Side-chain swaps on a nanobody against a LexA family protein

The target is a LexA family protein from Streptomyces.

Target sequence: MRMGHPPLPTPRQAAILRCIRETVAQHGQPPTVSEIGAAVGLSSTASVAYHLRKLEDQGILIRTNGQSRAYRIC

Starting nanobody, numbered sequentially from its first residue: QVQLQESGGGLVQPGGSLRLSCAASGSLASAIIVGWYRQVPGKERELVATISRTGRTNFADSARGRFTISRGNAKNTVYLQMNNLKPEDTAVYYCWSLSEALDFEPTWGQGTQVTVSS

The two are predicted to dock like this:
């Protein structure tokens, strides 16, 4: 965490978490990286992956054995 | 809604130790992550340490090797053990938590002052 940054999660990261929660609640499985991007307005899968990796590193997300639907809230 | 109350702050000499406690009004077992931030006047809050629901810990570089974090699940308490304290550790320390119930909005405690001075 650099000085001058707001506490985690950022507004973008909170939107990602809401997308994951909603998708699991509605469909029984996590969204893909592409589906997350569409839901939160990020066109780059690299940008989505960056945020997912940060949330995983903080222990907020865990990566499961699923291929394209790998991230869920811990 | 969980309410958080920090304790254990105080004045300590360089090289000393303090143990901060964070007591929750409800269960912290359901929080996806709990941890500590600190704030020096005039600066933004910075992460110190976190512990997830699965027990995974993370530390800022400035804290790694000197601080530990643990949960007392039965007491709804999180502890920050701070060893080998330095003047640079002087700050207000805030407990915080994140849960789905609050739509991923952080919950913050009121803060406890830690002062490291000779």

Everything below, structures and outcomes alike, comes from computation; no effect described here has been tested at the bench.

What does S52->R/D103->W do? In the nanobody's CDR2, S52 packs on the target's G59. In CDR3, D103 packs on the target's R18, makes a backbone hydrogen bond to it, and forms salt bridges with R18 and R21.

Prediction: this mutant is predicted to weaken binding greatly, so the starting design remains the current lead. Neither new side chain settles into a dependable position, so their contacts can't be read. A likely factor is that W103 brings no negative charge to the target's two arginines.

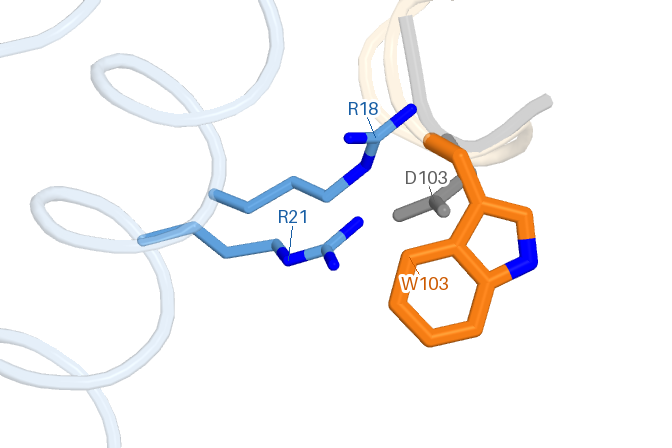
D103->W laid onto the earlier design's pose, with the target's R18 and R21; the old side chain is gray, the new one orange and the target blue. These views use one predicted model apiece and draw its polar contacts as dashes; the description keeps to bonds found in a majority of the models.

How does the interface respond to I33->S/N58->L? I33, in CDR1, packs on the target's I60. N58, in CDR2, hydrogen-bonds through its side chain to the backbone of the target's D57 and Q58.

Prediction: the pair is predicted to be harmful, and the current lead stays. S33 only grazes the target's Q58 and I60. L58 rests against D57 and Q58 but can't replace the hydrogen bonds, probably because its side chain is purely hydrophobic. Which substitution costs more is unknown.

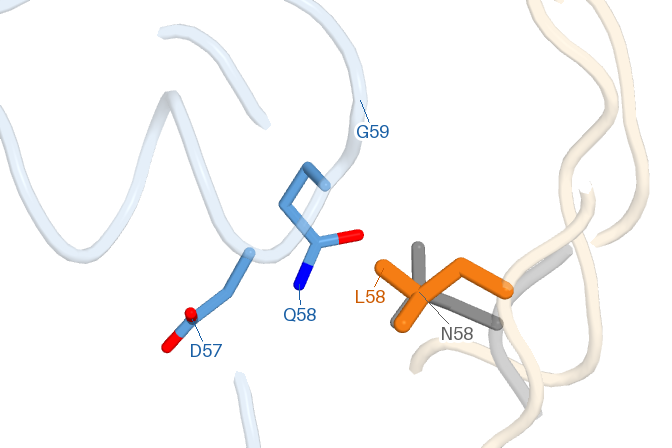
N58->L beside the target's D57, Q58 and G59.

What about S52->K/N58->K/F104->I? S52 packs on the target's G59, and N58 holds its hydrogen bonds to the backbone of D57 and Q58. F104, in CDR3, packs on the target's L17, R18, R21 and I73.

Prediction: together these are predicted to be very harmful, and none is kept. The model gives no reliable placement for the three new side chains. One plausible contributor is the loss of F104's aromatic ring, which touches four target residues in the current lead.

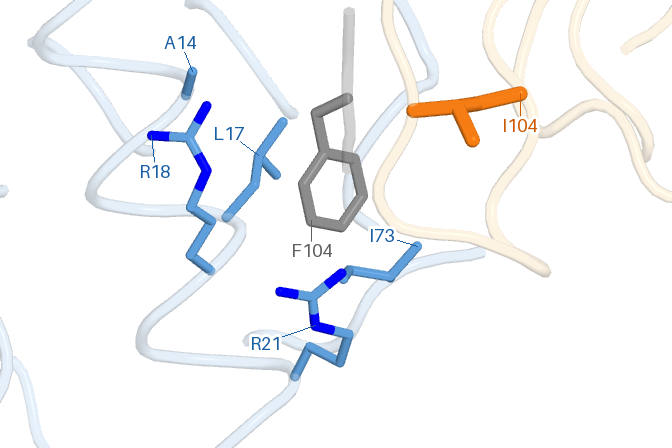
F104->I laid onto the earlier design's pose, with the target's A14, L17, R18, R21 and I73.

Can two contacts be trimmed with S52->G/L98->V? S52 packs on the target's G59, while L98, in CDR3, packs on P9 and I60.

Prediction: this mutant is predicted to be harmless, neither strengthening nor weakening binding noticeably, so the current lead is left as it was. G52 has no lasting contact with the target, and V98 keeps P9 but loses I60. Both new side chains are smaller, which likely explains the thinner contacts.

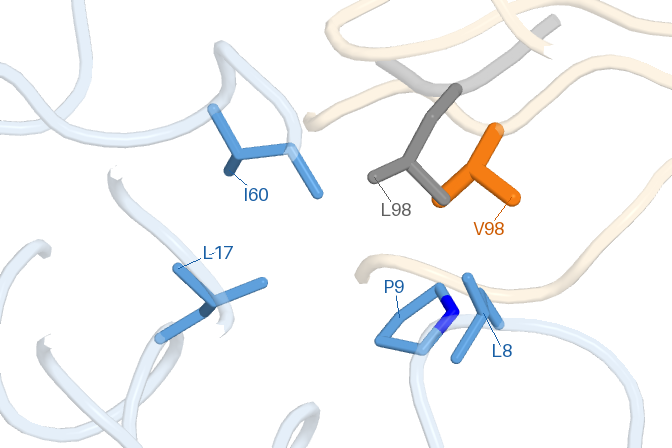
L98->V near the target's L8, P9, L17 and I60.

And if the same two positions become S52->P/L98->Y? The old contacts are again S52 on the target's G59, and L98 on P9 and I60.

Prediction: binding is predicted to weaken, and neither substitution is adopted. P52 still packs on G59, and Y98 touches P9, I60 and also L17. Yet the whole pose shifts, and E100 trades its backbone hydrogen bond to the target's R21 for packing. The bulk of Y98 may be what pushes the nanobody out of place.

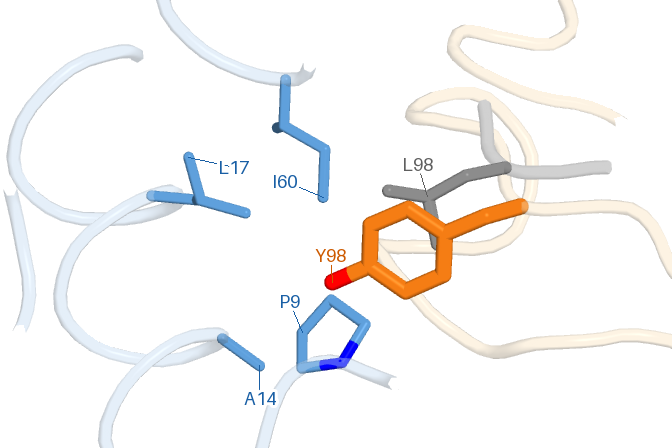
L98->Y near the target's P9, A14, L17 and I60.

What changes with I32->V/R53->M? I32, in CDR1, packs on the target's I73. R53, in CDR2, packs on C74 and hydrogen-bonds to its backbone.

Prediction: the mutant is predicted to be harmful, so the current lead holds. V32 still packs on I73, but M53 makes only faint contact with C74. M has no charge or hydrogen-bonding group to stand in for R, a likely part of the loss. Elsewhere, E105 gives up its salt bridge with the target's R18.

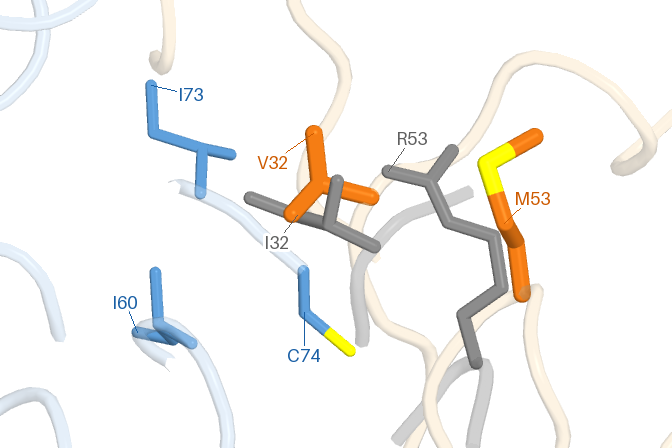
I32->V and R53->M near the target's I60, I73 and C74.

How does T50->S/R53->Y fare? T50, in CDR2, lightly touches the target's Q58, and R53 packs on C74 and hydrogen-bonds to its backbone.

Prediction: this too is predicted to weaken binding, and it is set aside. S50 keeps the light touch on Q58, while Y53 finds no lasting contact at all. Y53 is aromatic and uncharged, so it probably can't do what R did beside C74.

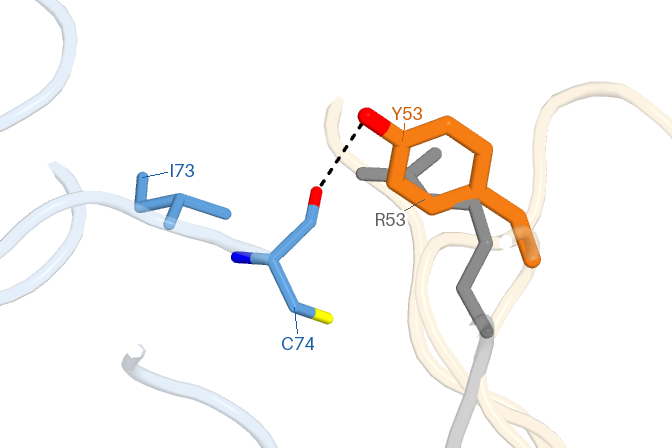
R53->Y near the target's I73 and C74.

What does I33->L/R56->L bring? I33 packs on the target's I60. R56, in CDR2, packs on D57 and hydrogen-bonds to the backbone of E56.

Prediction: the pair is predicted to be helpful, and both substitutions carry forward into a new current lead. L33 still packs on I60, as might be expected from a side chain of the same size and greasiness. L56 merely skims E56, D57, Q58 and G59, so the contacts don't explain the gain.

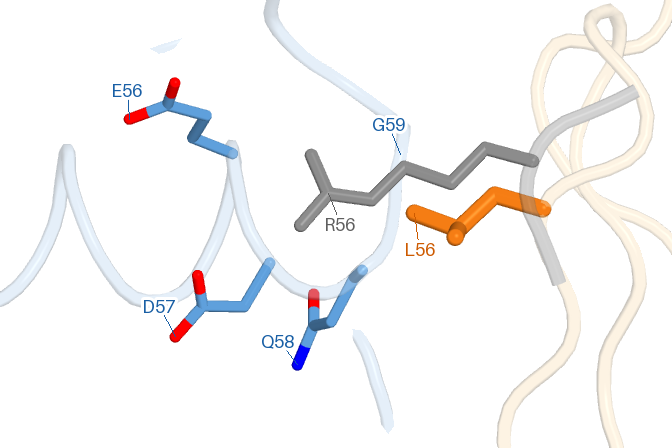
R56->L near the target's E56, D57, Q58 and G59.

Does the new lead change with I32->L/W96->N? I32 packs on the target's I73, and W96, in CDR3, packs on L8.

Prediction: binding is predicted to strengthen, and both substitutions join the current lead. L32 keeps I73, while N96 touches L8 only lightly. Meanwhile L33 now packs on L8 and L98 regains I60. Perhaps the smaller N96 leaves L33 room to reach L8, though the two substitutions can't be separated.

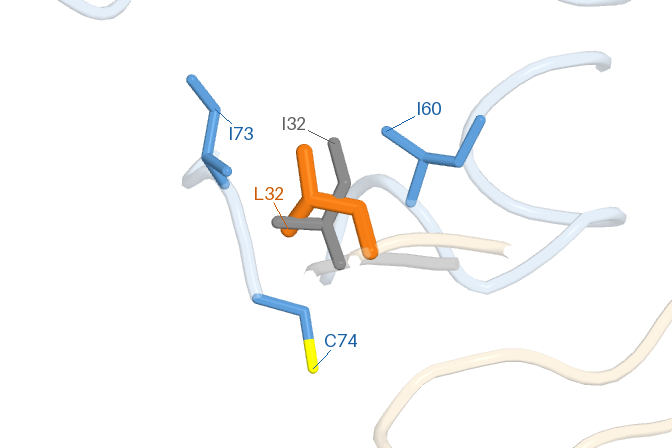
I32->L near the target's I60, I73 and C74.

What follows from S52->Y/E100->L? S52 packs on the target's G59. E100, in CDR3, packs on R21.

Prediction: this mutant is predicted to be very harmful, and the current lead is unchanged. No trustworthy contacts can be read for either new side chain. One candidate reason is charge: L100 can't offer the target's positive R21 the negative group that E100 did.

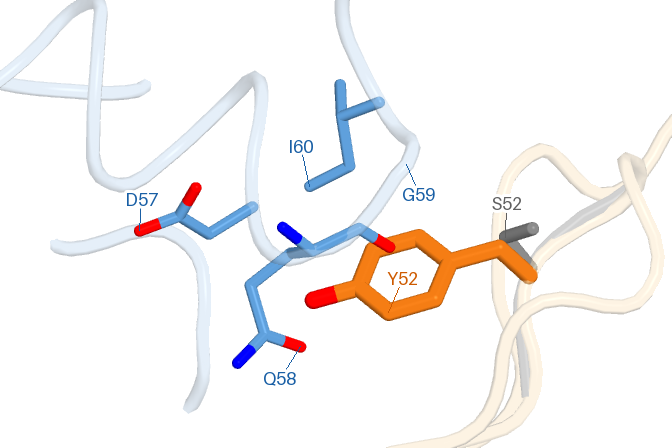
S52->Y laid onto the earlier design's pose, with the target's D57, Q58, G59 and I60.

What of the triple A31->S/R53->K/A101->E? A31, in CDR1, and A101, in CDR3, have no lasting contact with the target. R53 hydrogen-bonds to the backbone of C74.

Prediction: the triple is predicted to be helpful, and all three substitutions enter the current lead. K53 packs on C74 in place of the hydrogen bond, S31 and E101 still touch nothing steadily, and N58 now packs on Q58. K keeps R's positive charge, so position 53 changes mildly; the source of the gain remains unclear.

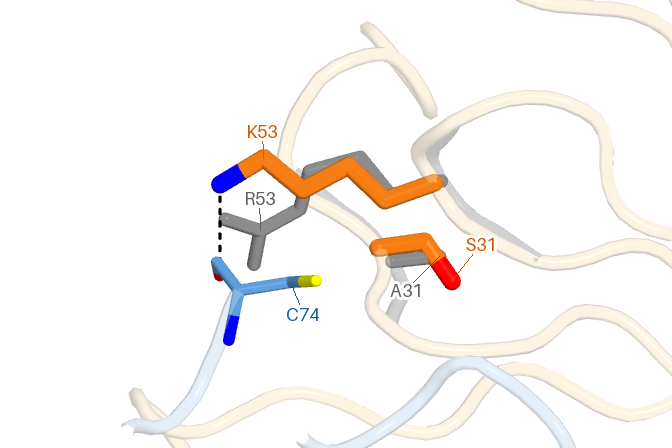
R53->K and A31->S near the target's C74.

How does the lead take N58->Y/L98->F? N58 hydrogen-bonds to the backbone of the target's D57 and packs on Q58, and L98 packs on P9 and I60.

Prediction: the pair is predicted to weaken binding greatly, and the lead keeps N58 and L98. The new side chains have no well-defined placement. Both are bulkier than those they replace, so crowding is a reasonable guess.

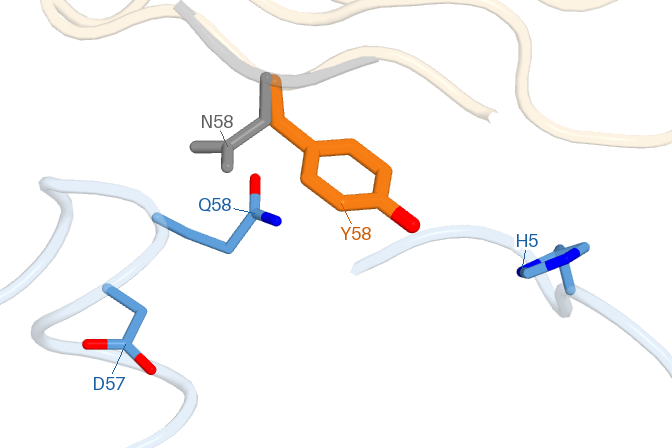
N58->Y laid onto the earlier design's pose, with the target's H5, D57 and Q58.

What does L33->I/K53->V do? L33 packs on the target's L8 and I60, and K53 packs on C74.

Prediction: this mutant is predicted to be very harmful, and neither substitution is kept. I33 holds I60 and gains Q58 but loses L8, while V53 scarcely meets C74. V is shorter than K and uncharged, which may explain the weaker contact there. N58 and L98 also lose packing on the target's Q58 and I60.

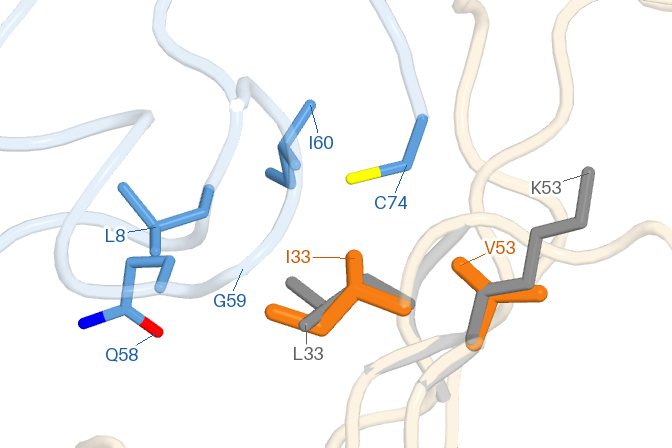
L33->I and K53->V near the target's L8, Q58, G59, I60 and C74.

What happens with L56->R/D103->G? L56 brushes the target's E56, D57, Q58 and G59. D103 packs on R18, makes a backbone hydrogen bond to it, and forms salt bridges with R18 and R21.

Prediction: binding is predicted to weaken, so the current lead stands. R56 gains hydrogen bonds to the backbone of E56 and D57, and packs on D57. G103 retains only the backbone hydrogen bond to R18. Losing the negative side chain opposite two arginines probably hurts, whatever R56 adds.

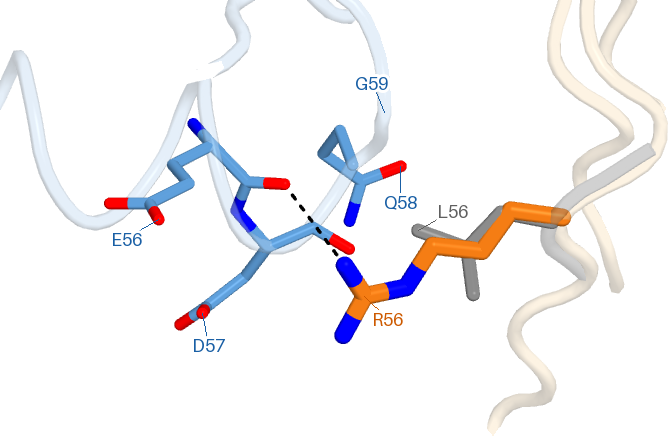
L56->R near the target's E56, D57, Q58 and G59.

How about L32->F/F104->D? L32 packs on the target's I73, and F104 packs on L17, R18, R21 and I73.

Prediction: the mutant is predicted to be very harmful, and it is not carried forward. Its new contacts can't be read with any confidence. D104 is small and charged where a large aromatic side chain had covered the hydrophobic L17 and I73, a likely mismatch.

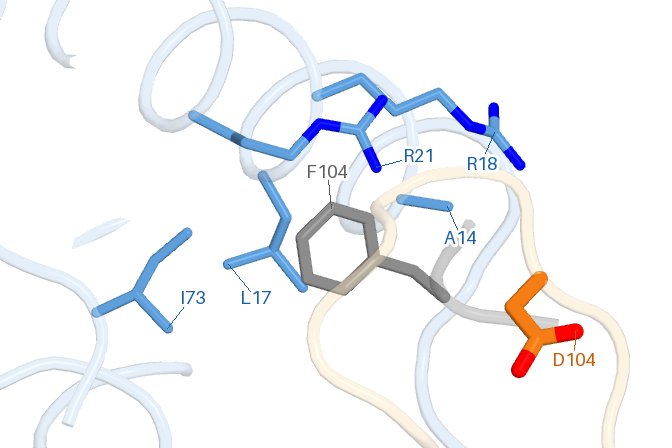
F104->D laid onto the earlier design's pose, with the target's A14, L17, R18, R21 and I73.

And T54->V/L98->F/F104->M? T54, in CDR2, lightly touches the target's C74. L98 packs on P9 and I60, and F104 on L17, R18, R21 and I73.

Prediction: this triple is predicted to weaken binding greatly, leaving the current lead in place. All three new side chains lack a dependable position. M104 is hydrophobic but not aromatic, so the missing ring may matter; the other two substitutions could contribute as well.

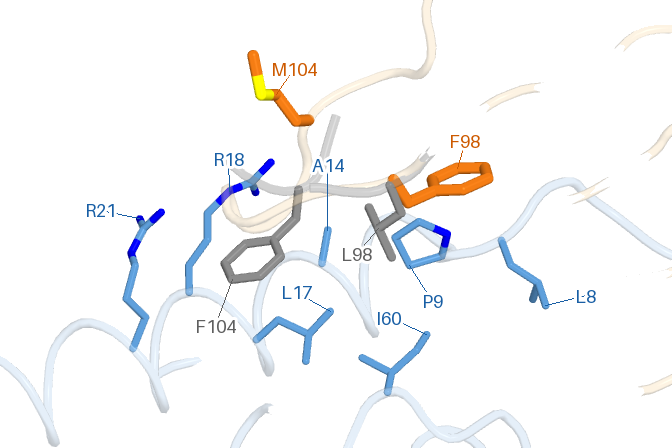
F104->M and L98->F laid onto the earlier design's pose, with the target's L8, P9, A14, L17, R18, R21 and I60.

What does L33->Y/L98->I change? L33 packs on the target's L8 and I60, and L98 packs on P9 and I60.

Prediction: the pair is predicted to be very harmful, and both L residues stay. Y33 still packs on L8 and I60 and adds Q58, while I98 keeps P9 and I60. N58 loses its packing on Q58, but the contacts as a whole don't explain so large a drop.

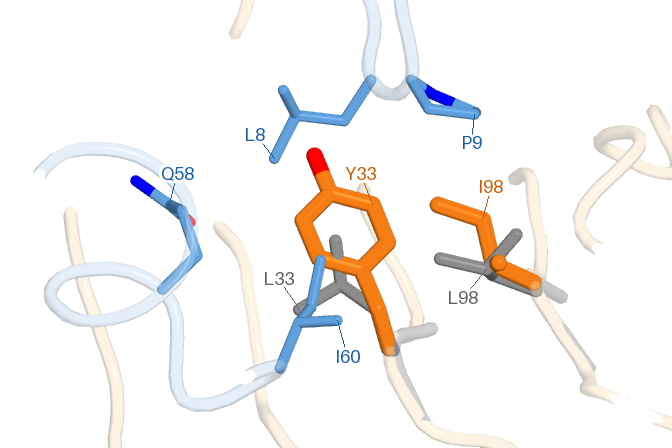
L33->Y and L98->I near the target's L8, P9, Q58 and I60.

What about L56->H/D103->N? L56 brushes the target's E56, D57, Q58 and G59, and D103 has its packing and backbone hydrogen bond on R18, plus salt bridges with R18 and R21.

Prediction: the mutant is predicted to be harmful, and the current lead is retained. H56 hydrogen-bonds to the backbone of D57. N103 keeps R18 and hydrogen-bonds to R21, but being neutral it can form no salt bridge, a likely cost.

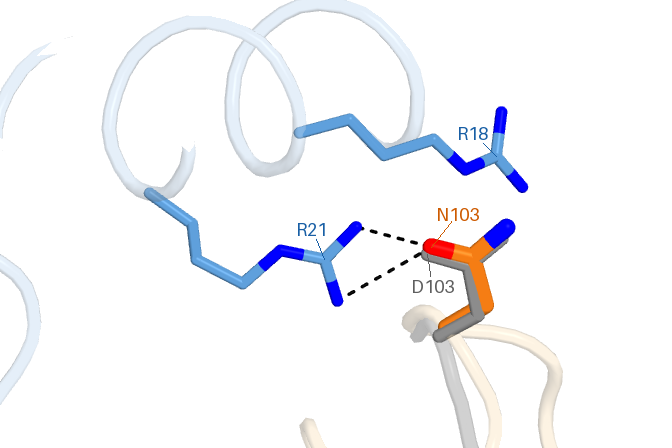
D103->N near the target's R18 and R21.

What if three positions return to their starting residues, K53->R/L56->R/N96->W? K53 packs on the target's C74, L56 brushes E56, D57, Q58 and G59, and N96 lightly touches L8.

Prediction: the triple is predicted to be very harmful, and none of it is kept. R53 hydrogen-bonds to the backbone of C74, R56 does the same with E56 and D57 and packs on D57, and W96 packs on L8. These residues touch more than those they replace, so their own contacts don't explain the loss. Elsewhere, L98 loses I60 and E100 loses its packing on R21.

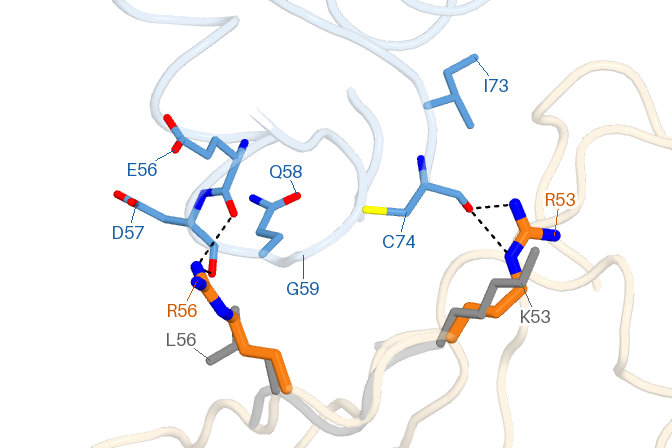
L56->R and K53->R near the target's E56, D57, Q58, G59, I73 and C74.

The overall best is therefore the lead formed by A31->S/I32->L/I33->L/R53->K/R56->L/W96->N/A101->E, predicted to bind far more strongly than the starting design.

Final nanobody: QVQLQESGGGLVQPGGSLRLSCAASGSLASSLLVGWYRQVPGKERELVATISKTGLTNFADSARGRFTISRGNAKNTVYLQMNNLKPEDTAVYYCNSLSEELDFEPTWGQGTQVTVSS

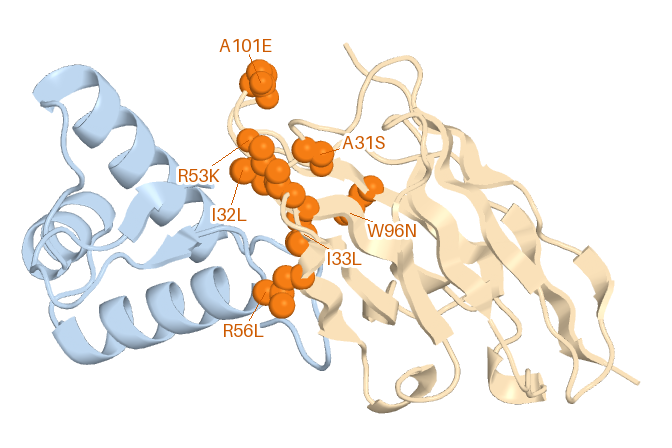
The whole final complex, with the target pale blue, the nanobody pale orange, and the side chains that differ from the start shown as orange spheres.

What does this target want from a binder? No substitution was tried alone, so each lesson is a pattern in the predictions. In CDR3, they favor a negative D103 facing the target's R18 and R21, and an aromatic F104 over L17, R18, R21 and I73; every mutant that replaced either was predicted to be harmful. L98 suits P9 and I60: V was harmless alongside S52->G, but mutants with Y, F or I there fared worse.

In CDR1, the predictions favor L at 32, against I73, and L at 33, against L8 and I60. In CDR2, they favor a small residue at 52, beside G59, and N58 for its hydrogen bond to the backbone of D57. K53 beside C74 and L56 near E56 to G59 both belong to the best design, as does N96 near L8.

The things to avoid are bulky or charged residues at 52, loss of the negative charge at 103, and loss of the aromatic ring at 104. Nor should contacts simply be counted: R56 touches the target more than L56 does, yet both mutants that restored it were predicted to bind less well.